A nanobody against an anti-sigma factor antagonist

The starting design is a nanobody that sits against a mostly helical face of an anti-sigma factor antagonist from Eubacteriales. All the structures and binding changes here are computational predictions, not experimental observations.

Target sequence: MLDINMKENGKELTVELKGELNVGTSPELEQALKGKLEEVDKLIFDLSGLEYISSAGLRVLLFSHQTVSKNGTMIIRNLTDEVKDIFEVTGFSDAMNIE

Starting nanobody: QVQLVESGGGSVQAGGSLRLSCAASGSVSSVEIYGWFRQAPGKEREGVAALDRDGDPLYYANSVKGRFTVSLDNAKNTVYLQMNSLKPEDTALYYCAAQTIFKFFPELPKNYDYWGQGTQVTVSA

Modelled complex:
Amino acid sequence: MLDINMKENGKELTVELKGELNVGTSPELEQALKGKLEEVDKLIFDLSGLEYISSAGLRVLLFSHQTVSKNGTMIIRNLTDEVKDIFEVTGFSDAMNIE
Amino acid sequence: QVQLVESGGGSVQAGGSLRLSCAASGSVSSVEIYGWFRQAPGKEREGVAALDRDGDPLYYANSVKGRFTVSLDNAKNTVYLQMNSLKPEDTALYYCAAQTIFKFFPELPKNYDYWGQGTQVTVSA
Repeated sequence: MLDINMKENGKELTVELKGELNVGTSPELEQALKGKLEEVDKLIFDLSGLEYISSAGLRVLLFSHQTVSKNGTMIIRNLTDEVKDIFEVTGFSDAMNIE
Repeated sequence: QVQLVESGGGSVQAGGSLRLSCAASGSVSSVEIYGWFRQAPGKEREGVAALDRDGDPLYYANSVKGRFTVSLDNAKNTVYLQMNSLKPEDTALYYCAAQTIFKFFPELPKNYDYWGQGTQVTVSA
């Protein structure tokens, strides 16, 4: 179960995630992002509602980072404690801008 | 514990093709990423390609993009590296590697805990 809320403001895209980002829900996020990442200067993931992330979810974040970093910046906001621990162990904390 | 055994290396002329295989055994269900690495004499080990447990590519070195393809056969627990349009600079000892924790930088050797012994690829002009 994953709720995706997207807000576009010029070349800034904010993506709020609520629920779980796993092998079953990752395709929903991939589809929502399709065609949008190439146009933005700033991509923000608000993960305040994200209770769980698996390697499938991390792969979507990795690809989003790779795509946006060609011409812009990706920011992660509001990590829950459990997801924060996953980011530290996987090296995402060192690679990403986390606020 | 994961064991990795590479095969398929050999000698070819420039422009030729080789397919490397990496048979994985042991706790293979714990693997998150498989990687291919290479090391030429006098050089550091470098990442070549990587894919996740679902067989989706995560990384290709710029020097091999469009020429090499990494793939996974989960039924056989075997990782492949198809190498086309080979060049003399591709000459190296090629290693298969595995990590059980998904790491952001799949091209870095330090992120892999399990390694094969390597298979030699030699490309003559």

Numbering is sequential along each chain and follows no antibody scheme. From CDR3, F102 lies against target S55, L58, R59 and F92, while F104 settles among target L62, H65, F92, A95 and M96 and makes a main-chain hydrogen bond with T90. Beside them, binder I101, K103 and F105 meet target V89, T90 and A95, respectively. In CDR2, D52 forms a salt bridge with target R59, and the binder's own L58 leans on the same arginine. CDR1 adds a hydrogen bond from E32 to target S55. Each candidate is made from the best design so far and compared with it.

Binding-wise, the F102W/K103L/F104N variant is predicted to be severely impaired. It cannot be placed reliably on the target. Asparagine probably cannot fill the hydrophobic site of F104, tryptophan may crowd the site of F102, and leucine replaces the lysine beside target T90. Their effects cannot be separated, and the starting design stays.

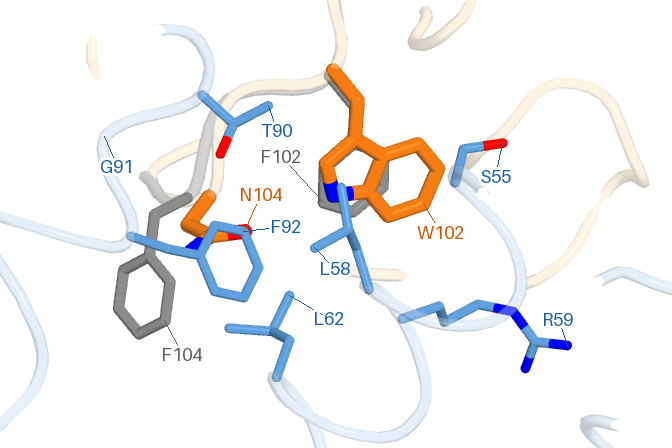
F104N and F102W overlaid on the earlier pose near target R59, L62 and F92, with old side chains gray, new ones orange and target residues blue. The close-ups each come from a single predicted structure, whose polar contacts are dashed; some don't hold up in repeat predictions, and the text doesn't count them.

After D56Y, predicted affinity for the target improves. The CDR2 aspartate only grazes target R59, whereas the tyrosine rests against it, and binder I101 gains contact with target T90. An aromatic ring is a good partner for arginine's flat, charged end, which plausibly explains the gain. Y56 is carried forward.

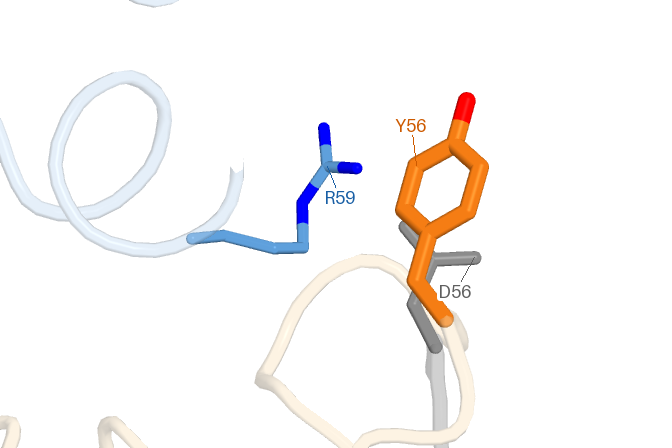
D56Y beside target R59.

The binder with Y56R is expected to bind less avidly than the best design so far. The arginine finds a salt bridge with target E30, but gives up the ring contact with target R59 and puts a positive charge near it. The new ion pair apparently does not cover that cost, so Y56 stays.

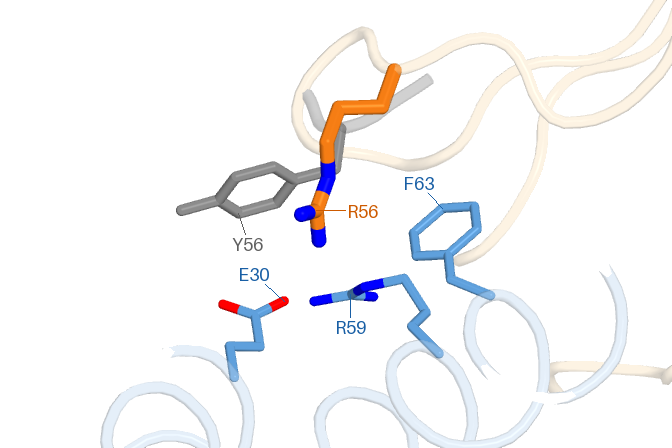
Y56R with target E30, R59 and F63.

As for E32R/I101V/F102I, the binder ends up with far worse predicted binding and is dropped. No dependable pose emerges. The substitutions reverse the charge of the residue that hydrogen-bonds to target S55, shorten the side chain on V89 and T90, and remove the ring spanning target S55, L58, R59, L62 and F92. Any of these could contribute.

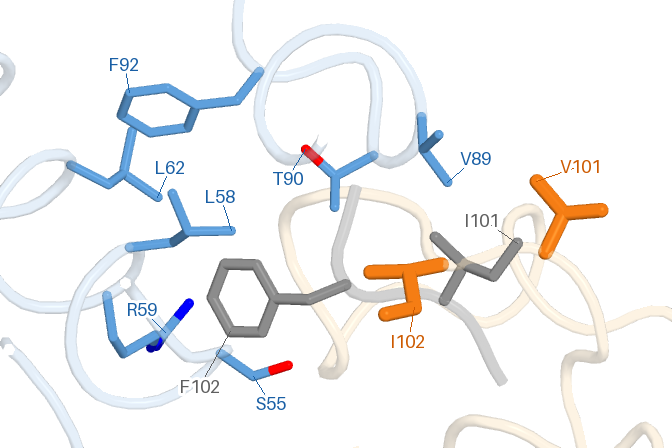
F102I and I101V with target L58, R59, V89, T90 and F92.

As a result of I101F, computed affinity decreases. Isoleucine fits against target V89 and T90, while phenylalanine keeps no lasting contact. This spot seems to suit a compact, branched side chain better than a ring, and I101 is retained.

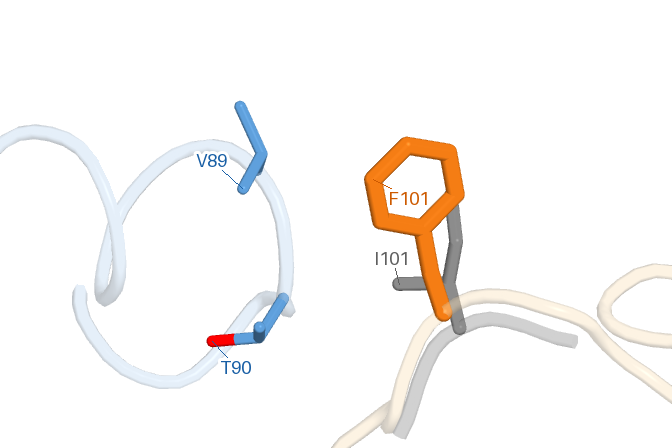
I101F beside target V89 and T90.

In binding terms, the V28T/F105W variant is predicted to be improved. Position 28 in CDR1 makes no consistent contact as either valine or threonine. W105 lies on target A95 as the phenylalanine did, and its broader ring may cover that small side chain better, though neither substitution is tried alone. Both are carried forward.

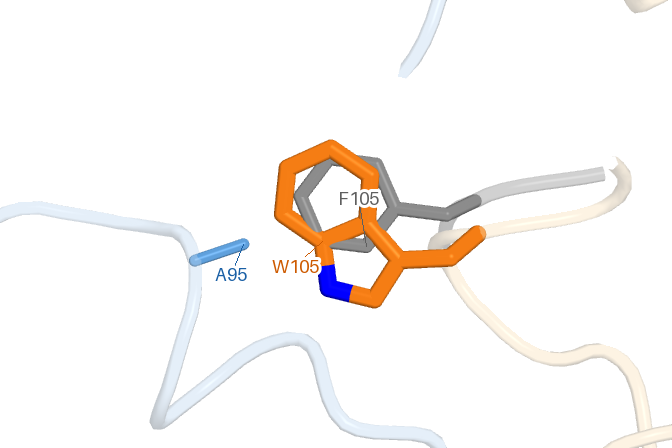
F105W beside target A95.

Modelled affinity after P106V is reduced. Neither residue at this CDR3 position holds on to the target, and the loss comes despite a new hydrogen bond from binder K103 to the backbone of target V89. The contacts do not explain the result, and the candidate is set aside.

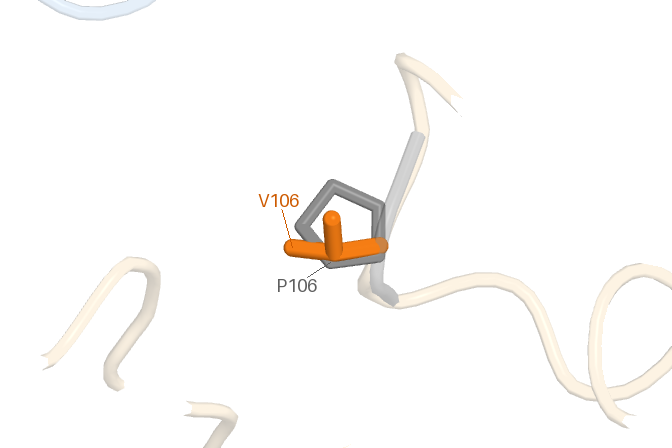
P106V, with no target residue near enough to draw.

With F102N, the binder is expected to hold the target far less tightly than the best design so far. The phenylalanine covers target L58, L62 and F92 along with S55 and R59, and with asparagine there is no credible docked arrangement. This single substitution shows how much rests on position 102: a small polar amide presumably cannot stand in for a ring on such a hydrophobic surface. F102 stays.

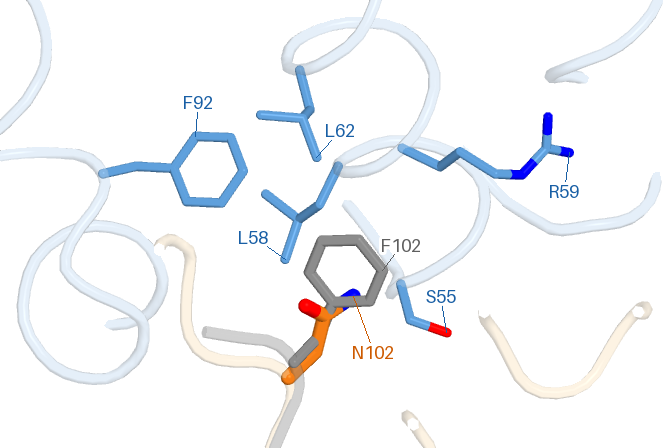
F102N overlaid on the earlier pose among target S55, L58, R59, L62 and F92.

As for R53K/L58Q, predicted binding ends up far worse, and neither substitution is kept. Beforehand, binder R53 only brushes target S55, while binder L58 lies against target R59 and F63 and hydrogen-bonds through its backbone to Q66. Afterwards the pose is uncertain. Making the leucine polar looks more damaging than the conservative change at 53, but that is an inference.

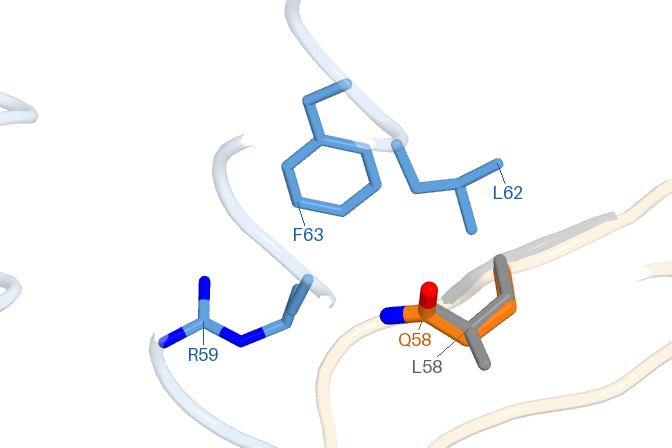
Binder L58Q overlaid on the earlier pose with target R59, L62 and F63.

As a result of D52R/L58F, predicted affinity falls sharply. The complex has no well-defined arrangement. D52R turns a salt-bridge partner of target R59 into a like charge, and phenylalanine may be too bulky for the leucine's place against target R59 and F63. Either could be responsible, and the candidate is dropped.

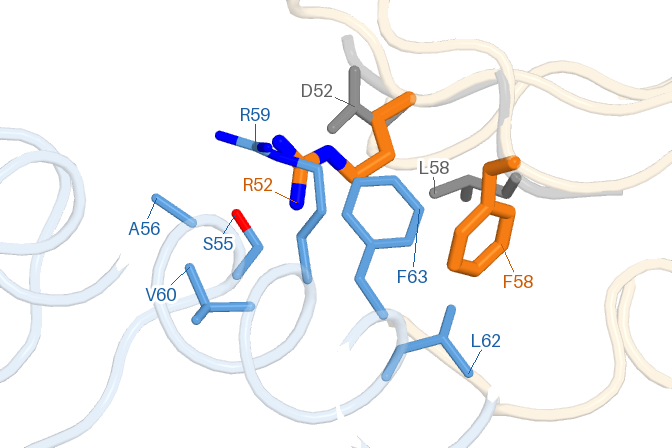
Binder L58F and D52R with target S55, R59, L62 and F63.

Binding-wise, the P57A/Q99N variant is computed to be improved. Alanine loses the proline's glancing contact with target F63, and position 99 has no stable contact before or after. The gains appear elsewhere: binder K103 hydrogen-bonds to the backbone of target V89, and W105 reaches target D94. The loops may settle differently, although the same hydrogen bond does not rescue P106V. Both substitutions are carried forward.

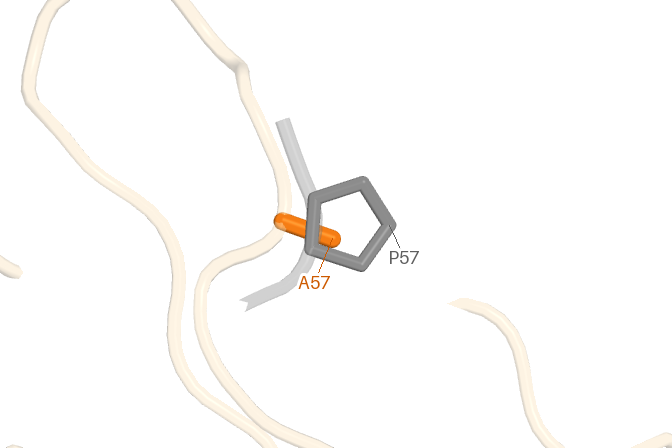
P57A, with no target residue within drawing range.

Predicted affinity after T100P/E107D/K110E is essentially unchanged. None of these CDR3 positions engages the target steadily in either form, which may be why even a new proline and a charge reversal are tolerated together. The substitutions are not adopted.

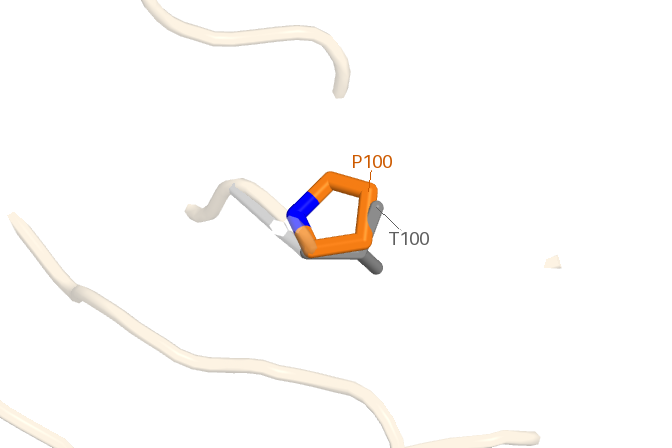
T100P, with no target residue close enough to show.

The binder with E32Q/I101P is expected to bind far less avidly than the best design so far. Where E32 hydrogen-bonded to target S55 and I101 rested on target V89 and T90, there is now no trustworthy pose to inspect. Glutamine can still form hydrogen bonds but lacks the charge, and proline constrains the backbone right next to binder F102. A distorted CDR3 is a plausible cause, though neither substitution is isolated. Both are discarded.

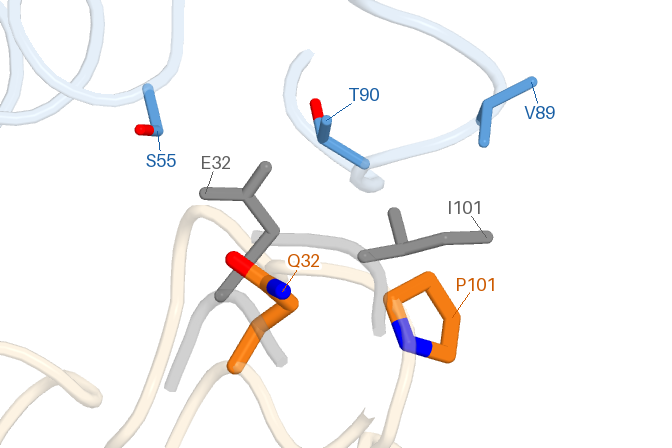
I101P and E32Q with target S55, V89 and T90.

As for T100P/P106L/E107D, the binder ends up with better predicted binding. P100 and D107 remain without regular contacts, while L106, unlike the proline, just reaches target L62. Binder L58 gains contact with target L62 and recovers its backbone hydrogen bond to Q66, and W105 leaves target D94. Since T100P and E107D also appear in the earlier, neutral candidate, P106L is the likeliest contributor, though K110E clouds that comparison. Given P106V, simply replacing the proline with something hydrophobic seems insufficient. All three substitutions are kept.

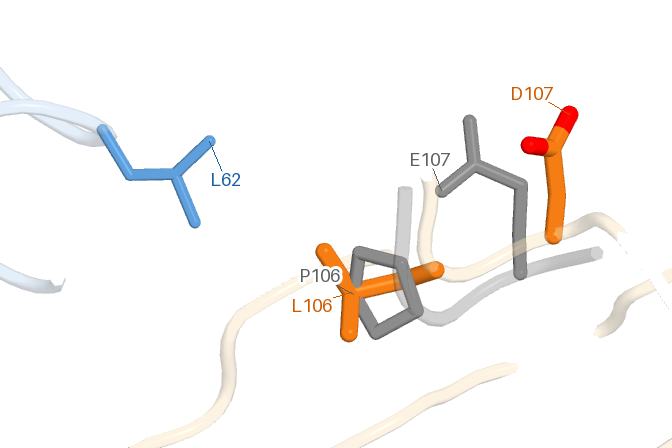
P106L and E107D with target L62.

As a result of D54G/L58N/F104N, computed affinity drops steeply, and the candidate is rejected. It finds no convincing seat on the target. Glycine removes the carboxylate with which binder D54 pairs with target R59. Asparagines replace both the leucine lying on target R59, L62 and F63 and the ring nestled among L62, H65, F92, A95 and M96. Each loss could matter, and their shares are unknown.

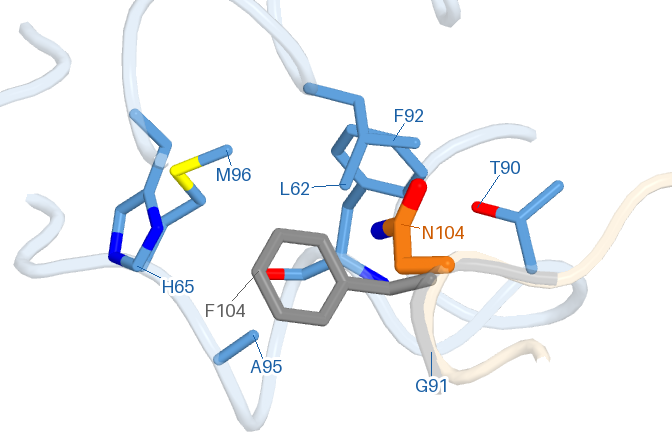
F104N overlaid on the earlier pose among target L62, H65, F92, A95 and M96.

Binding-wise, the E32R/F104Y variant is predicted to be impaired. Arginine merely skims target S55, where glutamate made a hydrogen bond. Tyrosine keeps the contacts with target L62, F92 and A95 and the main-chain bond to T90, and it hydrogen-bonds to H65, but it no longer lies against M96. Binder I101 picks up target V89, while binder L58 loses its hold on target L62 and Q66. The charge reversal, a hydroxyl in a largely hydrophobic site, or both may be to blame. E32 and F104 stay.

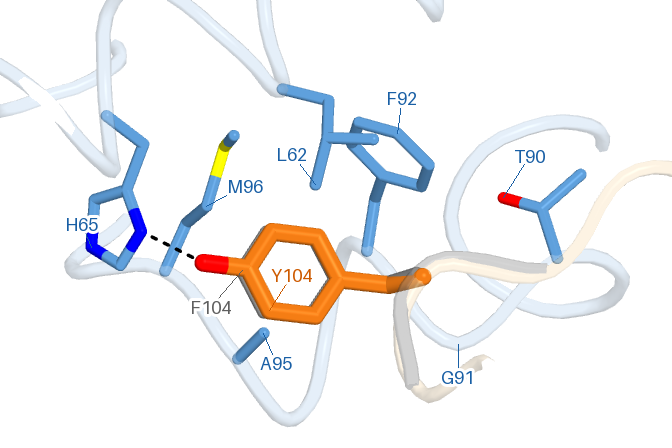
F104Y among target L62, H65, T90, F92, A95 and M96.

The best design overall carries V28T/D56Y/P57A/Q99N/T100P/F105W/P106L/E107D. It is predicted to bind far better than the starting nanobody, with a confidently modelled interface.

Final nanobody: QVQLVESGGGSVQAGGSLRLSCAASGSTSSVEIYGWFRQAPGKEREGVAALDRDGYALYYANSVKGRFTVSLDNAKNTVYLQMNSLKPEDTALYYCAANPIFKFWLDLPKNYDYWGQGTQVTVSA

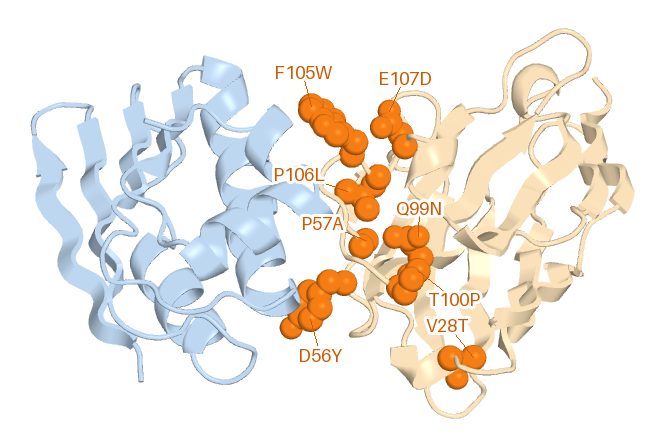
The whole final complex, with the target pale blue, the binder pale orange and the side chains that differ from the start as orange spheres.

For this target, the predictions favor phenylalanines at binder positions 102 and 104, covering the hydrophobic surface around target L62 and F92. Flanking them, they favor isoleucine at 101 and lysine at 103 by target V89 and T90, and a large aromatic at 105 over A95. Target R59 is best met by aspartates at binder 52 and 54, a tyrosine at 56 and a leucine at 58 that also reaches target L62 and F63. Glutamate at 32 supplies the hydrogen bond to target S55, and leucine at 106 may help at the rim. Single substitutions argue against a small polar residue at 102, a bulky ring at 101, valine at 106 and a positive charge at 56. With less certainty, because they come only in combinations, the predictions also disfavor arginine at 32 or 52, proline at 101, asparagine at 104 and a polar or bulkier residue at 58.